# A nanobody against the helical face of a rubrerythrin domain protein

The starting design was a 116-residue nanobody that laid all three binding loops (CDRs) across the helices of its target, a rubrerythrin diiron-binding domain-containing protein from unclassified Chlamydiota. All structures and outcomes here were computed, and none was checked by experiment.

Target sequence: MISKEDAKNYLKKMLQIEIGMYNGYKDLDLKVKDPEFKTIFQKLMKDETEHAELVRKLMDLLDKSVK

Starting nanobody: QVQLVESGGGLVQPRGSLRLSCAASGFTLDNALVSWYRQAPGKEREMVSTILFGSSVTNYSDSVKGRFTISRDNAKNTVYLHMNSLKPEDTAVYYCNAVSADDDPWGQGTQVTVSS

Numbering is sequential along each chain and follows no antibody scheme. In CDR1, D30 and N31 met target K26, while L33 lay against target R56. In CDR2, L52 and F53 together covered target I19, Y22, T49, A52 and E53, with T50, V57 and N59 gathered around target E53 and R56. In CDR3, V99 rested on target L15, Q16 and I19, the S100 backbone hydrogen-bonded to target Q16, and D104 paired with target K12.

## CDR3 along the helix

Under the A101→N swap, predicted binding was essentially unaffected. The alanine had only grazed target Q16, I19, G20 and N23. Asparagine formed a hydrogen bond to that N23, as did the backbone of binder N31. Such bonds may merely repay the cost of displacing water. The starting design remained the reference, the best design so far and the basis for the next variant.

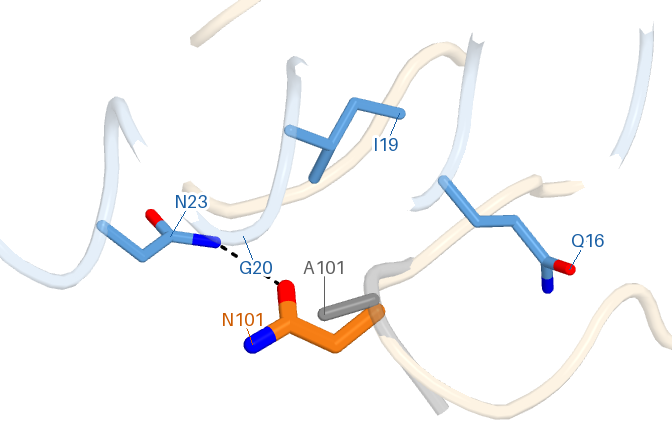
A101→N beside target Q16, I19, G20 and N23, with the old side chain gray, the new one orange and target residues blue. Only one of the repeated predictions is pictured each time, with dashes for its possible hydrogen bonds; the discussion ignores those that don't recur across predictions.

Our model estimated that D102→T with D104→G greatly diminished binding. Position 102 still only brushed target Q16, but glycine gave up the packing and salt bridge of D104 with target K12, and binder S100 lost its backbone bond. Binder D103 picked up bonds to target K12 and Q16, apparently without making up the loss.

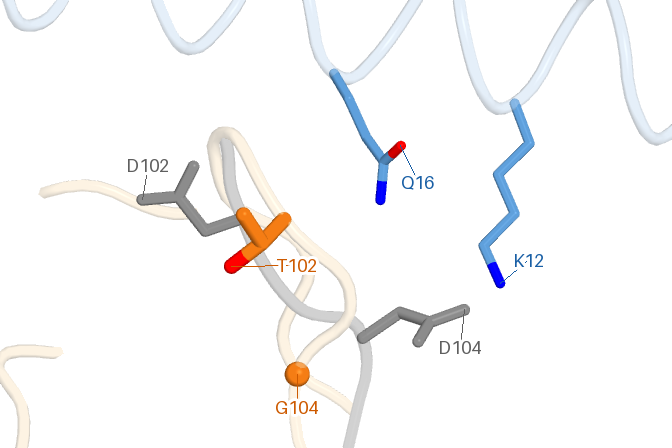
D102→T and D104→G with target K12 and Q16.

## The charged border

The variant combining V57→E and A101→G was predicted to bind far worse. Valine had lain against target E53 and alanine had skimmed the helix around target G20, but the variant could not be placed reliably. Glutamate may have repelled target E53, and glycine may have loosened CDR3.

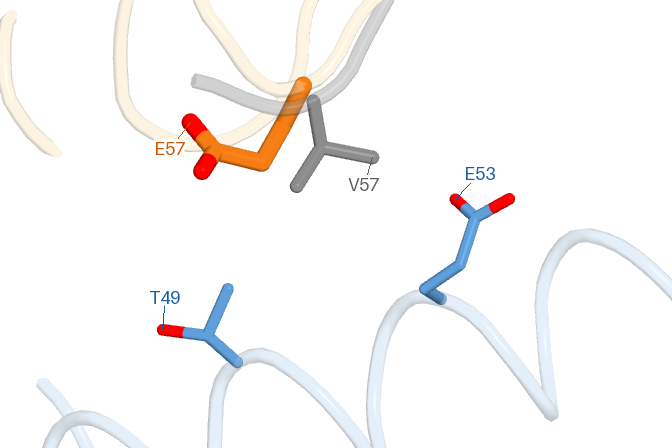
V57→E, laid onto the earlier design's pose, with target T49 and E53.

The D30→Q and N59→E variant was expected to bind much less tightly than the reference. D30 had formed a salt bridge with target K26, while N59 had hydrogen-bonded to target E53 and leaned on target R56. No dependable arrangement emerged. Removing a complementary charge and setting an acid beside an acid were both plausible costs.

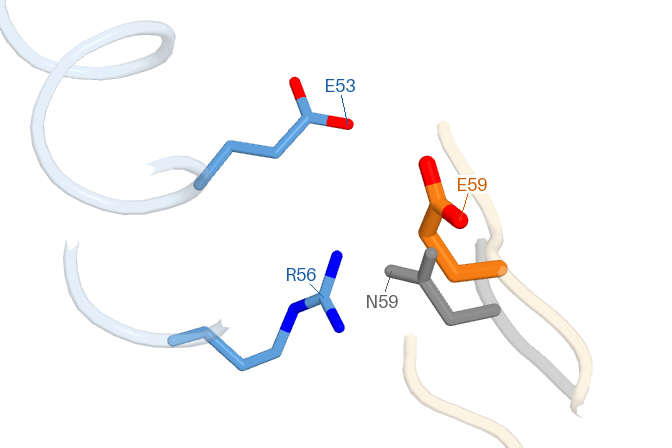
N59→E with target E53 and R56.

## CDR3 around target Q16

With D103→I, the modelled interaction stayed about the same. Aspartate and isoleucine alike made only glancing contact with target Q16. Tolerance of so different a side chain suggested that it contributed little, and the swap was not kept.

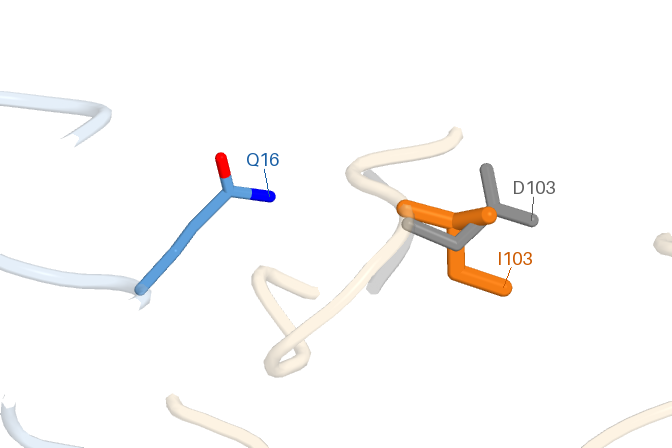
D103→I beside target Q16.

The model estimated that S100→T with D102→S boosted binding, and this variant became the reference. Position 100 kept its backbone hydrogen bond to target Q16, and position 102 stayed at that residue's fringe, so the contacts did not explain the gain. Branched threonine may have steadied the loop, or serine may have eased repulsion in a run of aspartates.

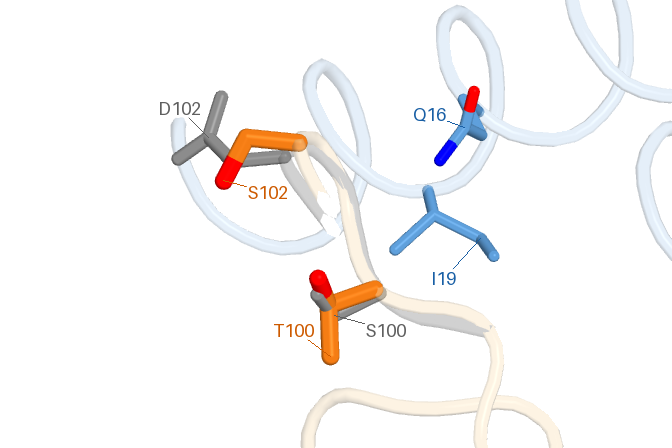
S100→T and D102→S with target Q16 and I19.

V99→I came out as a better predicted binder and was carried forward. Valine had rested on target L15, Q16 and I19. Isoleucine retained target L15 and Q16, while binder A101 lay against target I19 in the new reference. The contacts alone gave no clear reason for the gain, though the extra carbon may have fitted this largely nonpolar patch more closely.

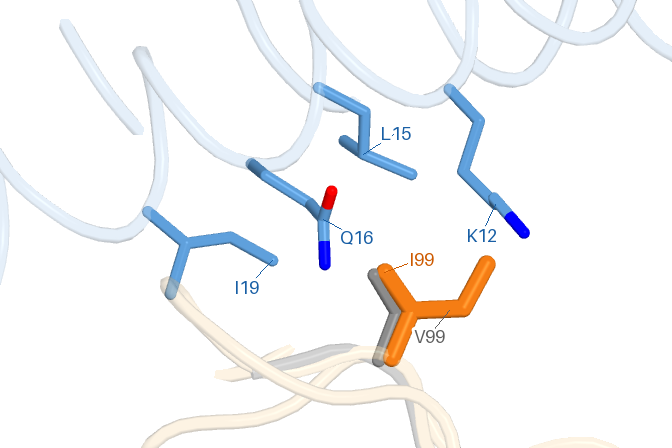
V99→I with target K12, L15, Q16 and I19.

T100→Y together with A101→H was expected to hold the target far less tightly than the reference. Threonine had bonded through its backbone to target Q16, next to the alanine on target I19. The model found no convincing fit afterwards, perhaps because adjacent rings were too bulky for a loop so close to the helix.

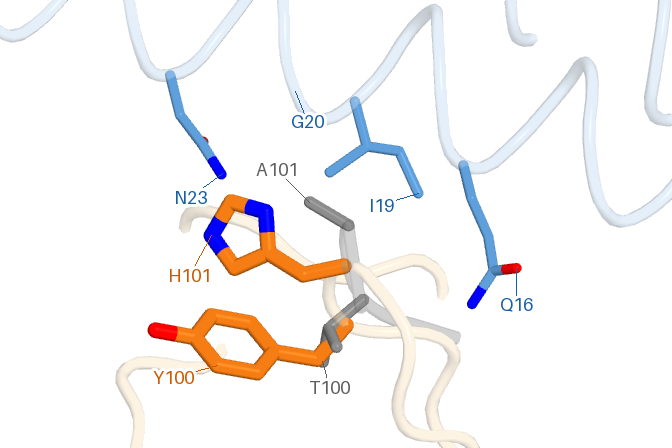
T100→Y and A101→H, laid onto the earlier design's pose, with target Q16, I19, G20 and N23.

## The nonpolar centre

Under F53→L and V57→L, the computed interaction was favoured, and both swaps entered the reference. Binder L53 kept the phenylalanine's contacts with target I19, Y22 and T49 but not A52, and binder L57 stayed against target E53. The backbone of binder G54 gained a hydrogen bond to target Y22. Removing the ring may have let the loop settle, or the longer residue at 57 may have fitted better; the effects were not separated.

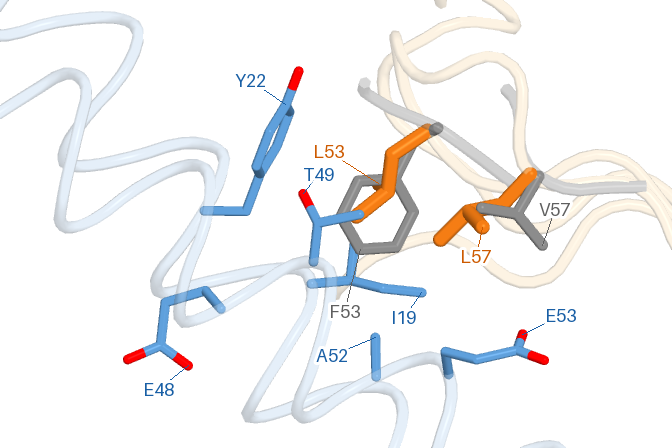
F53→L and V57→L with target I19, Y22, E48, T49, A52 and E53.

By the model's estimate, L53→S with I99→V sharply reduced binding. Leucine had covered target I19, Y22 and T49, and isoleucine by now reached target K12 as well as L15 and Q16. The variant had no trustworthy placement. Since earlier designs had docked with V99, suspicion fell more on the small, polar serine, although it was not tested alone.

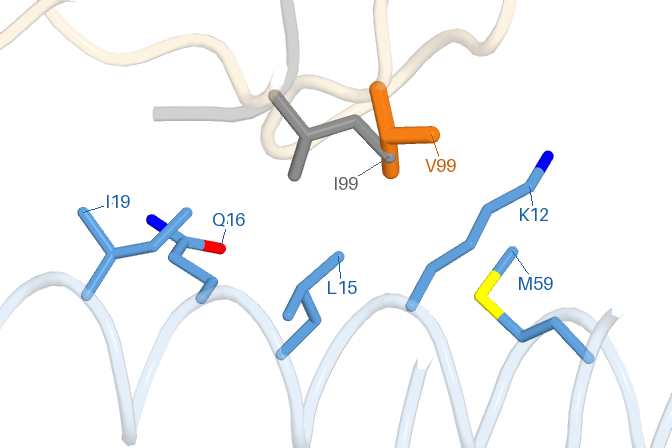
I99→V with target K12, L15, Q16, I19 and M59.

## The lysines and their surroundings

For N31→D, the prediction was about the same binding. Contact with target N23 persisted, and the hydrogen bond to target K26 became a salt bridge. That lysine already had binder D30 as a partner, so another charge may have added little. The reference kept N31.

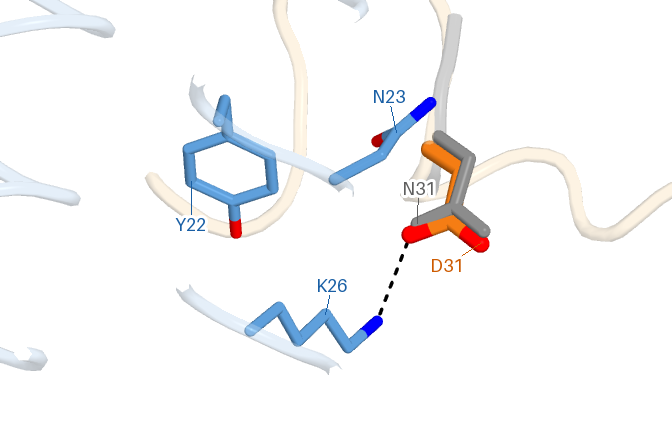
N31→D with target Y22, N23 and K26.

The A101→I and D103→G variant was expected to bind much more weakly than the reference. Isoleucine found no lasting contact where alanine had met target I19. Position 103, whose backbone had by this stage bonded to target Q16, now merely brushed target K12. In CDR2, G54 and N59 lost hydrogen bonds to target Y22 and R56, suggesting that the whole nanobody had shifted.

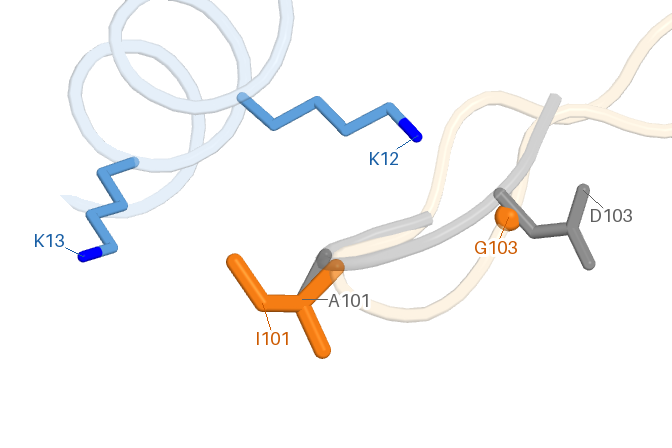
A101→I and D103→G with target K12 and K13, the old binder laid onto the new pose.

With I99→Q and D104→Q, the modelled interaction was strongly disfavoured. Both original residues had lain against target K12, with isoleucine extending to target L15 and Q16, and no reliable complex was found without them. Glutamine, polar but uncharged, probably replaced neither the nonpolar surface at 99 nor the salt bridge at 104.

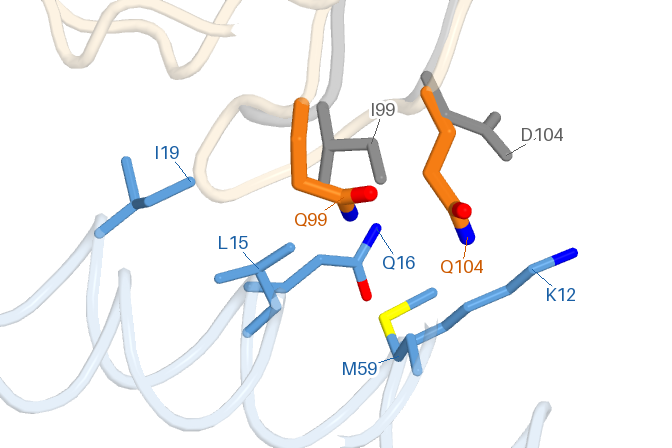
I99→Q and D104→Q with target K12, L15, Q16, I19 and M59.

## CDR2 and its neighbouring loops

Our model estimated that L52→V with N59→M greatly weakened binding. Leucine had spanned target T49, A52 and E53, and asparagine had hydrogen-bonded to target E53 and R56. The variant's position was uncertain. Valine's shorter reach and methionine's inability to reproduce those bonds could each have contributed.

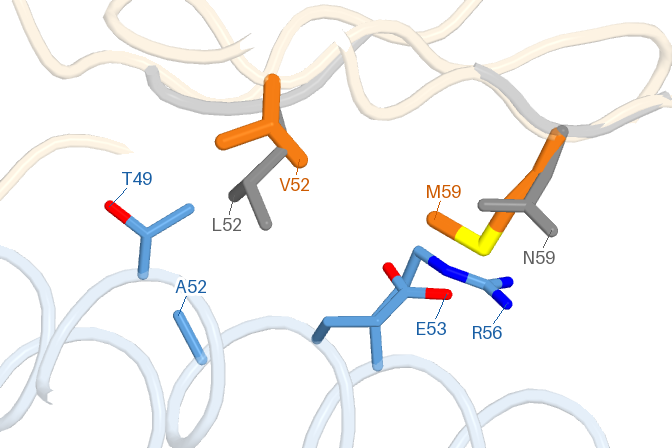
L52→V and N59→M, laid onto the earlier design's pose, with target T49, A52, E53 and R56.

G54→M with A101→L made a far worse predicted binder. In place of glycine's backbone bond to target Y22, methionine lay across target I19, Y22, T49 and A52. Leucine only skimmed the area around target I19, where alanine had rested. Binder N31 traded its bond to target K26 for one to N23, and binder L52 left target T49. The new packing seemed to come at the expense of the existing fit.

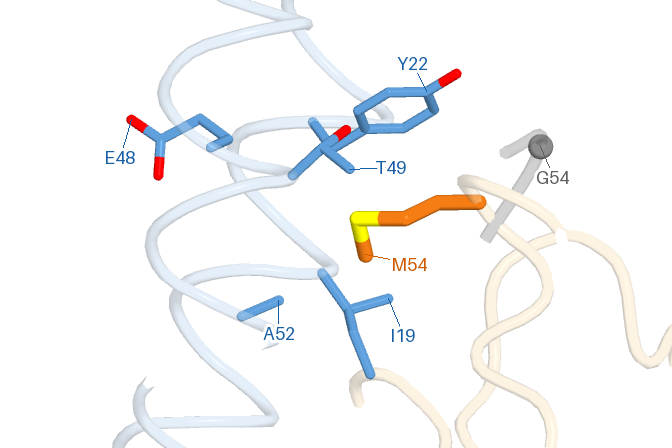
G54→M with target I19, Y22, E48, T49 and A52.

The D30→Y and N31→F variant was expected to bind far less tightly than the reference. Tyrosine touched target K26 without a salt bridge, and position 31 moved from target N23 and K26 to I19 and Y22. Binder L53 lost its hold on target I19, Y22 and T49, as though the phenylalanine had displaced it.

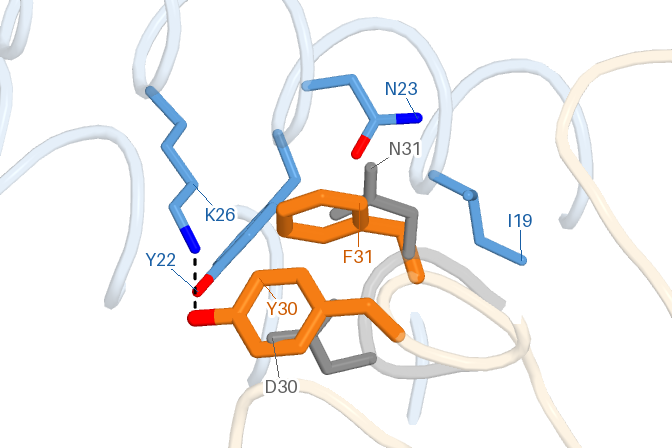
D30→Y and N31→F with target I19, Y22, N23 and K26.

Under L52→V and A101→L, predicted binding fell steeply. Position 52 left target T49, A52 and E53 for I19, while position 101 left target I19 and barely reached Q16. Binder L57 gained contact with target T49, and binder N59 came away from target R56. The nanobody appeared to have slid along the helices, though neither swap could be blamed alone.

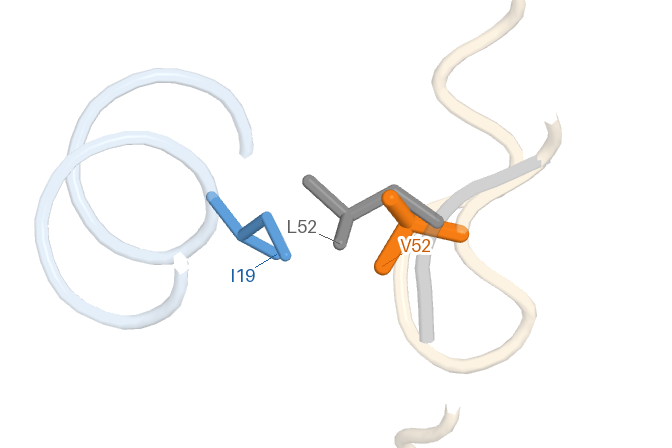
L52→V with target I19, the old binder laid onto the new pose.

## The whole interface

The best design carried F53→L, V57→L, V99→I, S100→T and D102→S. It was predicted to bind far better than the starting nanobody, and its interface was modelled with confidence.

Final nanobody: QVQLVESGGGLVQPRGSLRLSCAASGFTLDNALVSWYRQAPGKEREMVSTILLGSSLTNYSDSVKGRFTISRDNAKNTVYLHMNSLKPEDTAVYYCNAITASDDPWGQGTQVTVSS

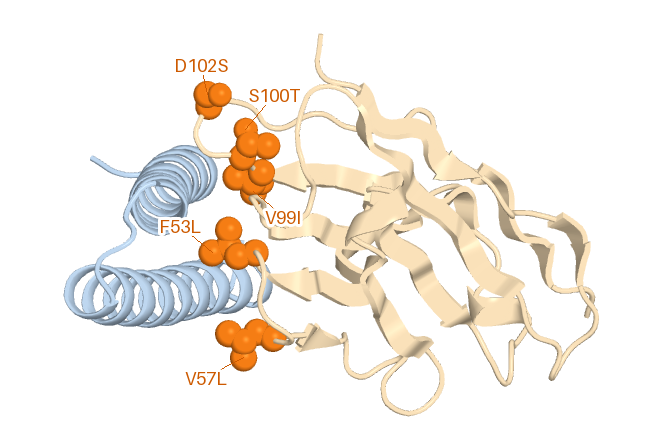
The final complex, with the target pale blue, the binder pale orange and side chains that differ from the start as orange spheres.

The predictions favoured an aliphatic centre with polar partners around it. On the binder, that meant leucines at 52, 53 and 57 over target I19, Y22, T49, A52 and E53, and isoleucine at 99 against target L15, the only gain traced to a single swap. Around these, they favoured keeping acids at 30 and 104 for target K26 and K12, asparagine or aspartate at 31, and a neutral hydrogen-bonding residue at 59 for target E53 and R56. Compact residues suited binder positions 54, 100 and 101, and serine at 102 accompanied threonine at 100.

The changes to avoid were seen only in paired swaps, so each remained an inference: shortening the central leucines, adding acids near target E53, removing the lysines' acidic partners, and putting rings or large nonpolar groups at binder positions 30, 31, 54, 100 or 101.